Side-chain swaps in an antibody Fv designed against Csx16

The target was the bacterial CRISPR-associated protein Csx16: MATYFVTRHGGALDWAARHNVMIDRALSHLRIEEIRPGDVVIGILPVHLAAEICAKPARYIQIAMDLPEERRGIELSADDMERHHARLVEYRVERAR

The starting Fv, with its heavy (HC) and light (LC) chains each numbered sequentially, was: VH: QVQLVQSGAEVKKPGASVKVSCKASGYIYASDFINWVRQAPGQGLEWMGWIIPFKDLTNYAQKVQGRVTMTADTSTSTAYMDLRSLRSDDTAVYYCARLSLLTINRDRRGEDVWGQGTTVTVSS VL: DIVMTQTPLSLSVTPGQPASISCKSSQSLLNLLGIIALYWYLQKPGQPPQLLIYEASNRASGVPDRFSGSGSGTDFTLKISRVEAEDVGIYYCMQSVQVPITFGQGTKVEIK

All structures and shifts in binding were computed, and none was checked by experiment.

1. HC N105F was predicted to destabilize the complex severely. In CDR-H3, the asparagine had rested against target M1 and hydrogen-bonded to its backbone. With phenylalanine, the Fv could not be placed reliably, perhaps because the rigid ring was too bulky there. The starting design remained the parent sequence.

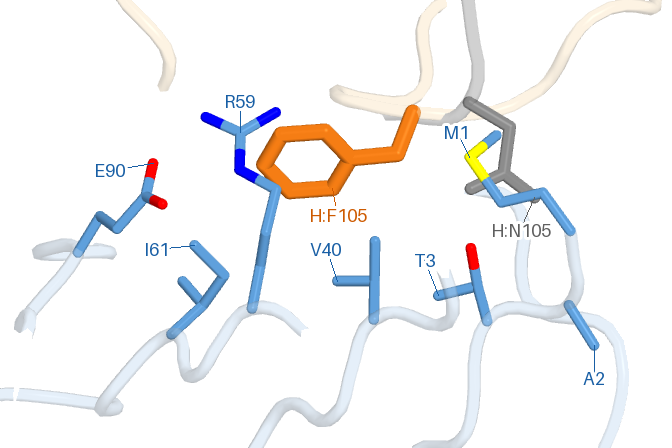
HC N105F near target M1, A2 and T3, with the old side chain gray, the new one orange and target residues blue. Throughout, dashed lines are the polar contacts of just the one model drawn; the discussion ignores those that don't recur across predictions.

2. HC D107E was computed to be neutral and was not kept. This CDR-H3 aspartate only grazed target M1, and the longer glutamate found no lasting partner. HC S31 also lost its packing against target D24, at no apparent cost.

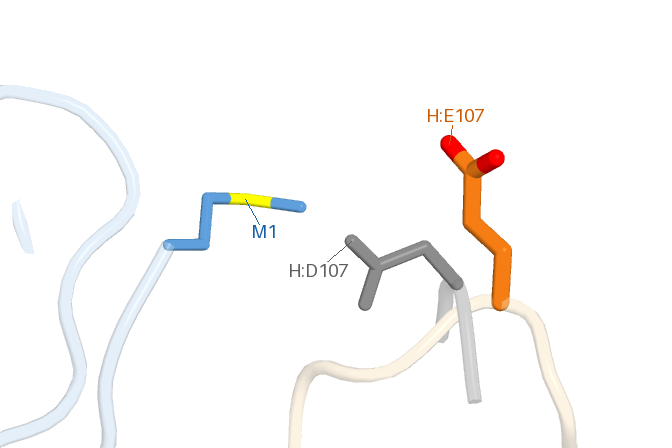
HC D107E beside target M1.

3. HC F33Y + HC T103P + HC N105Y + LC Q98T was expected to reduce affinity sharply and was discarded. HC F33 in CDR-H1 had covered target N20, V21 and M22, and HC N105 had bonded to target M1, while the other two positions were peripheral. No dependable binding mode emerged. An aromatic at HC 105 echoed step 1, but any of the swaps could have contributed.

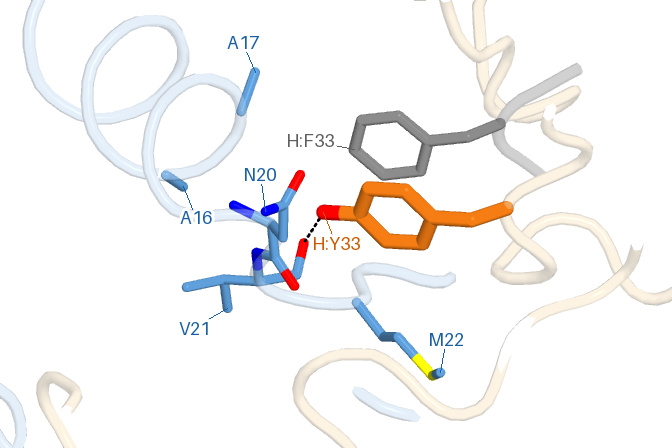
HC F33Y with target A17, N20, V21 and M22.

4. HC L102A left predicted stability about the same, and leucine stayed. This CDR-H3 residue had formed main-chain hydrogen bonds with target N20 and M22 and leaned on V21. Alanine held no steady contact, and the bond from HC I104 to target R59 also went. The contacts did not explain why those losses were tolerated.

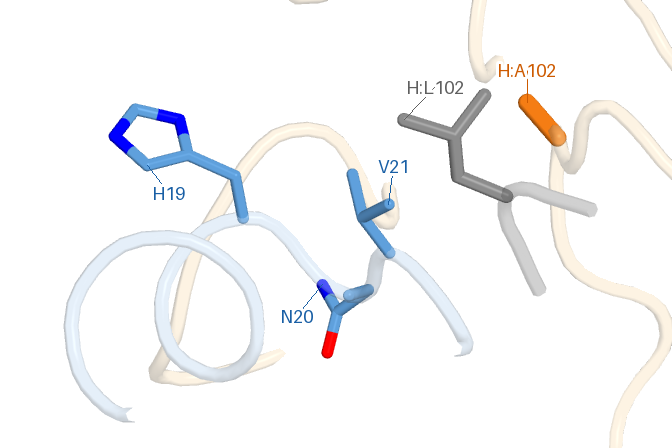
HC L102A with target H19, N20 and V21.

5. HC N105I was computed to be unfavorable, so the parent sequence stood. Isoleucine lay against target M1 and T3, but its hydrocarbon side chain could not reproduce asparagine's hydrogen bond to the M1 backbone. In this background, the added packing apparently fell short of repaying that loss.

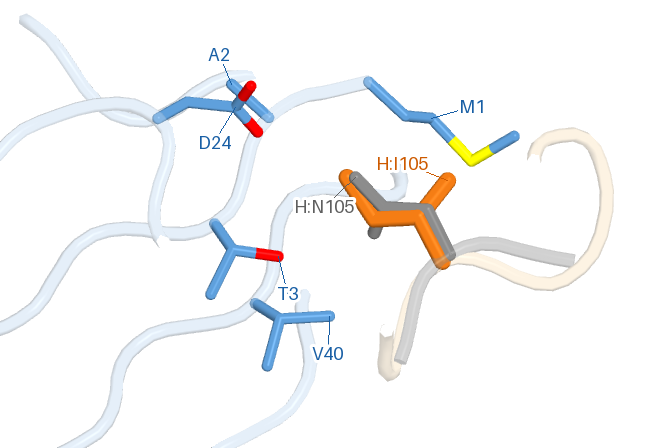
HC N105I among target M1, A2, T3 and V40.

6. For HC D107Q, expected affinity hardly moved, and the swap was dropped. Glutamine brushed target M1 just as aspartate had. Together with step 2, this suggested that neither the negative charge nor the exact length mattered much at this edge position.

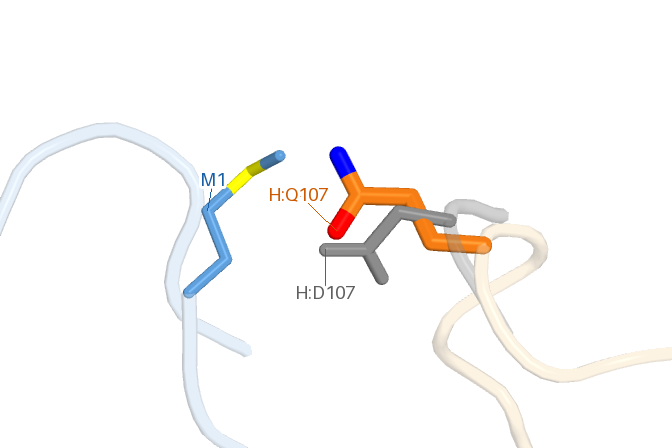
HC D107Q beside target M1.

7. LC I101L was predicted to destabilize the complex and was rejected. Both isomers made only marginal contact with target N20 from CDR-L3, so the contacts offered no explanation. Moving the side-chain branch may have altered how the loop was supported within the Fv.

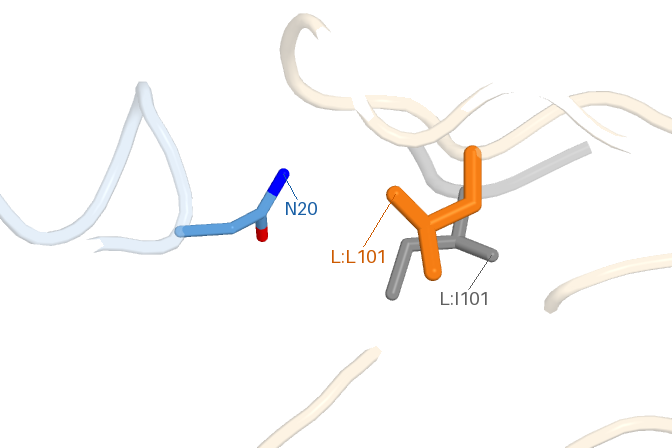
LC I101L beside target N20.

8. HC S31G was expected to enhance affinity and entered the parent sequence. The CDR-H1 serine had touched and hydrogen-bonded to target D24, whereas glycine bonded to it through the main chain. HC A30 now also met target D24, and HC R108 met target M22. Removing the side chain plausibly let the loop settle closer.

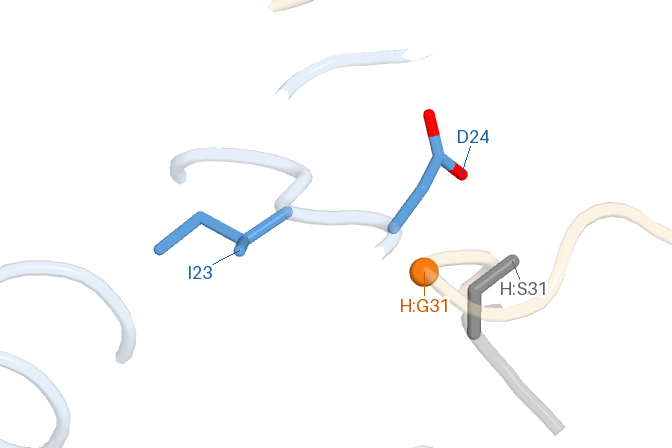
HC S31G with target I23 and D24.

9. HC L101H + HC L102H + HC I104F + LC L32E was computed to be highly unfavorable and went no further. The HC leucines had lain along target N20 and V21, HC I104 against target V40, I42 and I61, and LC L32 against target W15, H19 and L88. The variant had no trustworthy docked arrangement. Putting polar, charged or bulkier groups on these largely nonpolar surfaces probably spoiled the fit, though no single swap could be blamed.

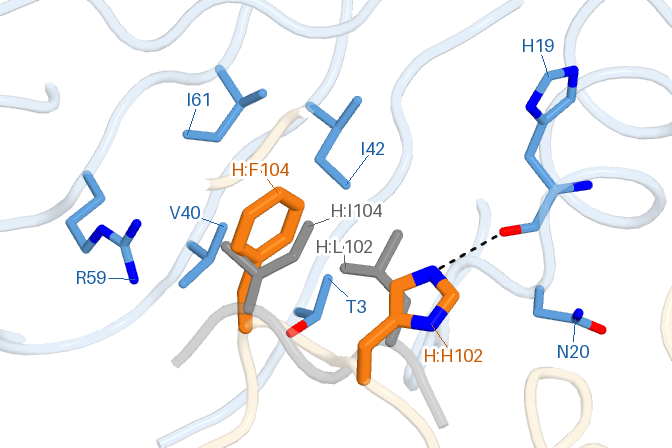
HC I104F + HC L102H with target N20, V40, I42 and I61.

10. HC G31S + HC D32Y + HC N105I + LC Q98P was predicted to destabilize the complex and was set aside. Tyrosine made fuller contact with target M22, as did isoleucine with target M1 and A2, while proline stayed peripheral. However, target D24 lost its bond to HC 31 and its contact with HC A30, and LC L32 lost a main-chain bond to target L88. Undoing step 8 was a plausible contributor.

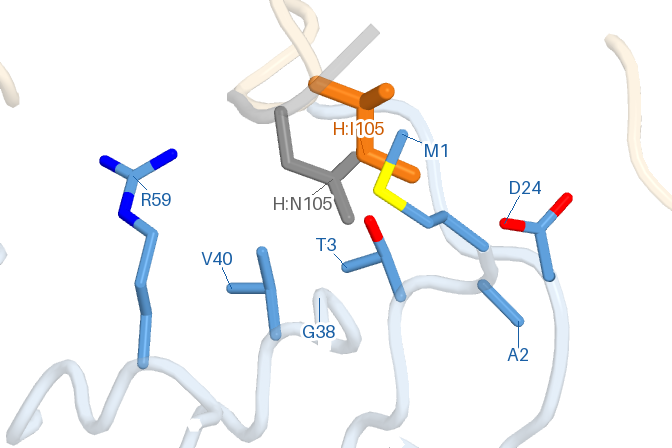
HC N105I near target M1, A2, T3 and D24.

11. LC L33M was predicted to stabilize the complex, joining HC G31 in the parent sequence. Both side chains reached from CDR-L1 to target I61 and L88. Since the partners were unchanged, the gain may have come from flexible, unbranched methionine fitting the same hydrophobic surface more closely.

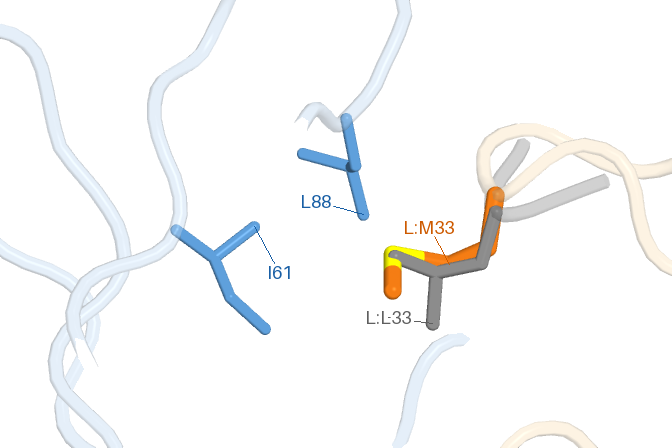
LC L33M with target I61 and L88.

12. With HC T103F + LC L32W + LC M33L + LC V97T, expected affinity fell steeply, and nothing was retained. In the parent sequence, HC T103 touched target M22, LC L32 and M33 covered the patch around target W15 and L88, and the LC V97 backbone bonded to target H19. The variant's placement was too uncertain to interpret. The large aromatics may have crowded the interface, but the set also reversed step 11, so the cause remained unresolved.

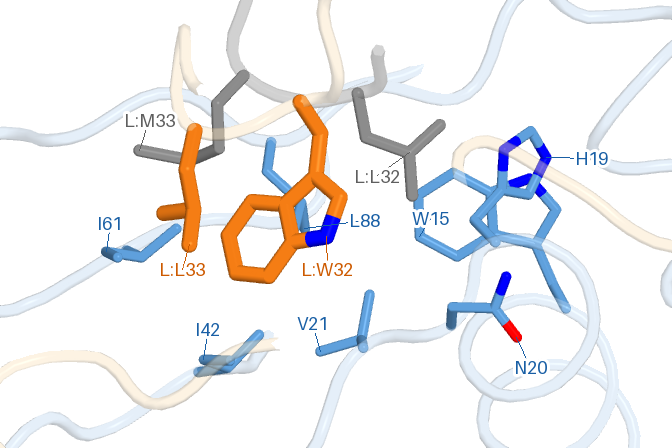
LC L32W + LC M33L with target W15, H19, I61 and L88.

13. LC V97A was computed to be strongly unfavorable, so valine stayed. Its backbone hydrogen bond to target H19 gave way to glancing contact with H19 and N20. Bonds from HC G31 to target D24 and from HC K55 to target I23 vanished too. Valine may have held CDR-L3 in a shape that helped seat the whole Fv.

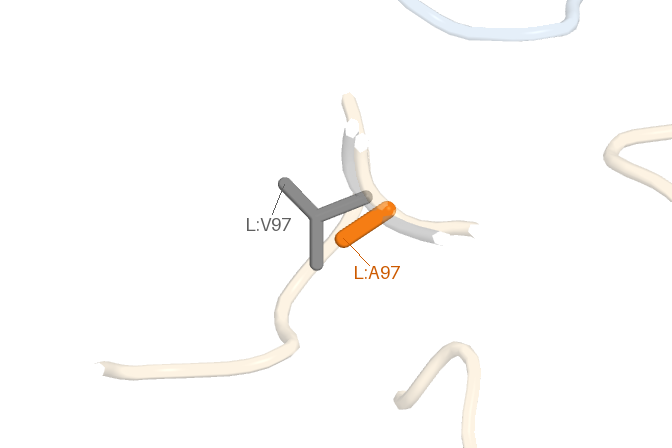
LC V97A, with no target residue near enough to be drawn.

14. LC Q98P made no appreciable difference to predicted stability and was not adopted. Both residues skimmed target R18, H19 and N20, suggesting that this CDR-L3 side chain contributed little. HC R106 came near the similarly charged target R59 without an evident net penalty.

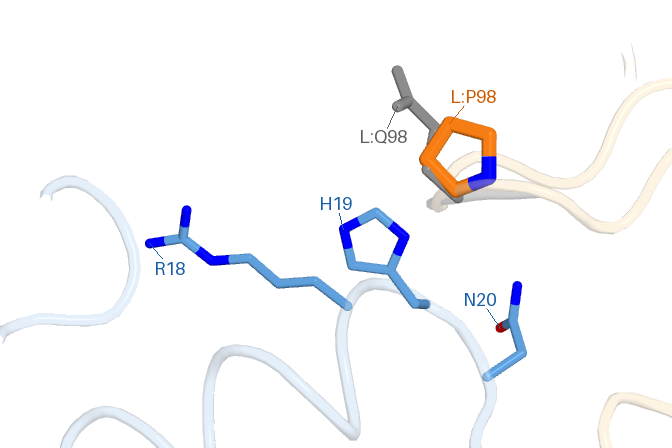
LC Q98P with target R18, H19 and N20.

15. HC G31Q was expected to reduce affinity greatly, and glycine was retained. Glutamine lay against target D24 and bonded to its backbone, replacing the bond made by glycine's main chain. HC N105 gained contact with target M1, but HC K55 lost its bond to target I23. As with serine, a side chain here seemed to interfere with close approach despite making contacts of its own.

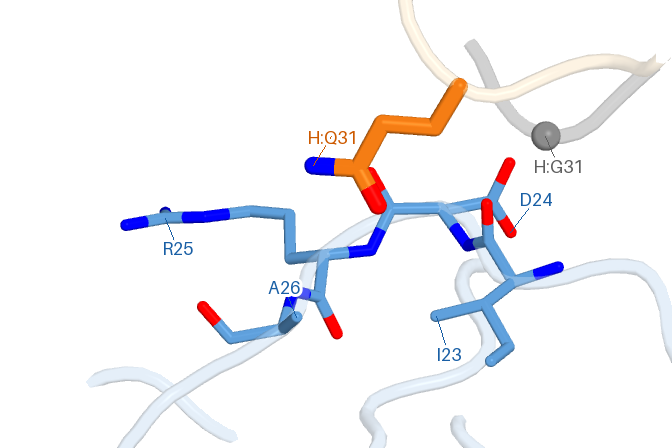
HC G31Q with target I23, D24, R25 and A26.

16. HC I104L was computed to be essentially neutral, leaving the parent sequence unchanged. Leucine covered target V40, I42 and I61 and preserved the backbone hydrogen bond to target R59. This hydrophobic patch on the target's strands appeared to accept either branching pattern.

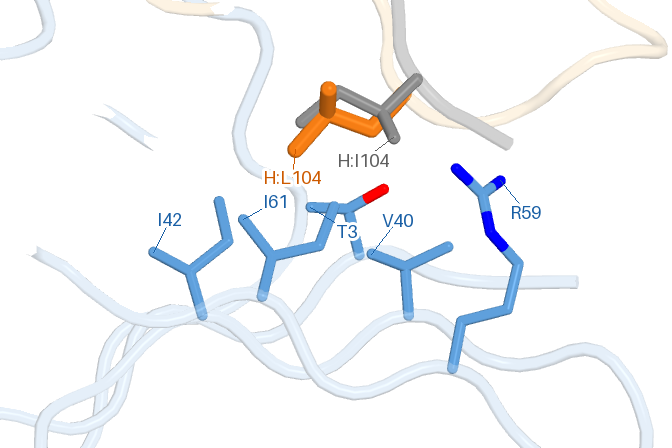
HC I104L with target V40, I42, R59 and I61.

17. HC T103S + HC I104L + HC N105I + HC D107E was predicted to stabilize the complex and became the parent sequence. Serine drew back from target M22, which HC L101 now contacted. Leucine kept the same strand contacts, and glutamate just reached target M1. HC 105 traded hydrogen bonds to target A2 and T3, and contact with V40, for packing against M1 and A2. Individually, in earlier steps, HC N105I had been unfavorable and HC I104L and HC D107E neutral. The gain might therefore have reflected HC T103S, the changed background or a joint repacking of CDR-H3.

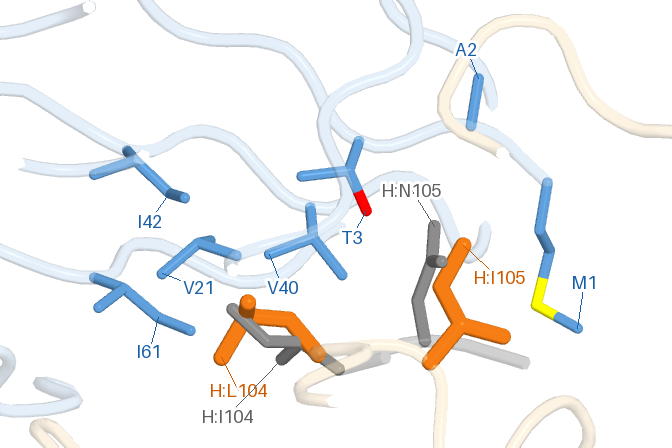
HC I104L + HC N105I with target M1, A2, V40, I42 and I61.

18. LC V99A was computed to be very unfavorable and was rejected. The CDR-L3 valine had nestled against target R18 and shared a main-chain hydrogen bond with it, whereas alanine made only faint contact with R18 and N20. LC V97, LC I101 and HC K55 also lost their holds on target H19, N20 and I23, respectively. Valine's bulk probably helped align the loop backbone with the target helix.

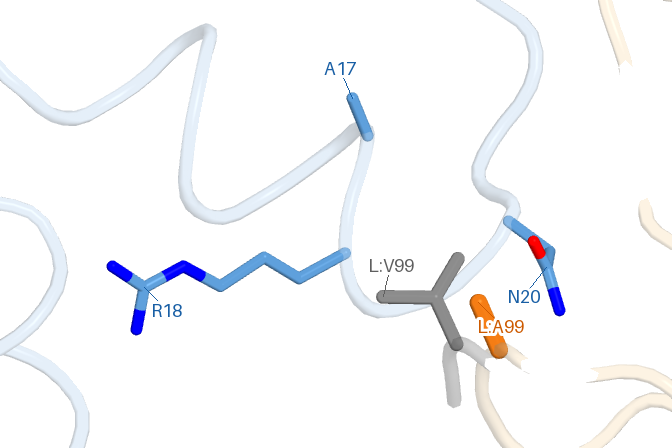
LC V99A with target A17, R18 and N20.

The best design came from step 17 and carried HC S31G + HC T103S + HC I104L + HC N105I + HC D107E + LC L33M. It was predicted to form a far more stable complex than the starting Fv, with a confidently modelled interface.

Its sequence was: VH: QVQLVQSGAEVKKPGASVKVSCKASGYIYAGDFINWVRQAPGQGLEWMGWIIPFKDLTNYAQKVQGRVTMTADTSTSTAYMDLRSLRSDDTAVYYCARLSLLSLIRERRGEDVWGQGTTVTVSS VL: DIVMTQTPLSLSVTPGQPASISCKSSQSLLNLMGIIALYWYLQKPGQPPQLLIYEASNRASGVPDRFSGSGSGTDFTLKISRVEAEDVGIYYCMQSVQVPITFGQGTKVEIK

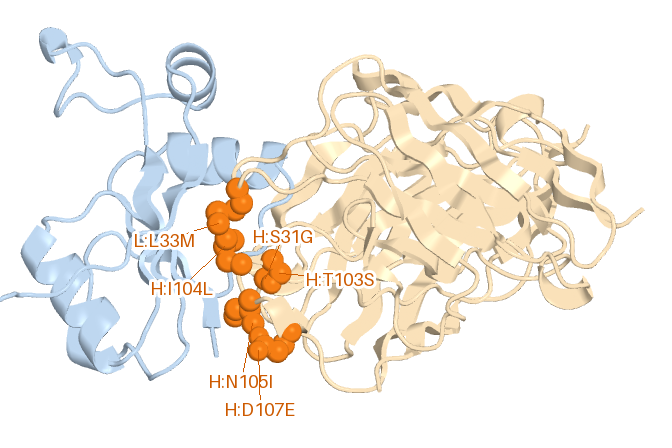
The whole final complex, with the target pale blue, the binder pale orange and side chains changed from the start as orange spheres.

Overall, the predictions favored medium-sized nonpolar side chains on the target's hydrophobic surface. These were leucine or isoleucine at HC 104 for target V40, I42 and I61, leucine at LC 32 for target W15, H19 and L88, and methionine at LC 33 for target I61 and L88.

Along target A17 to M22, the favored design combined packing from HC F33, W50 and L101 with backbone hydrogen bonds from HC L102 and LC S96, V97 and V99. Both LC valines were strongly preferred to alanine, and LC I101 to leucine, although HC 102 tolerated alanine. At target D24, which formed a salt bridge with HC R108, the predictions favored glycine at HC 31. HC 107 and LC 98 were permissive, while isoleucine at HC 105 was favored only alongside other CDR-H3 swaps.

The predictions argued against adding a side chain at HC 31, trimming the CDR-L3 valines or placing an aromatic at HC 105. Bulky or polar replacements at the hydrophobic contacts also looked risky, though that evidence came only from combined swaps.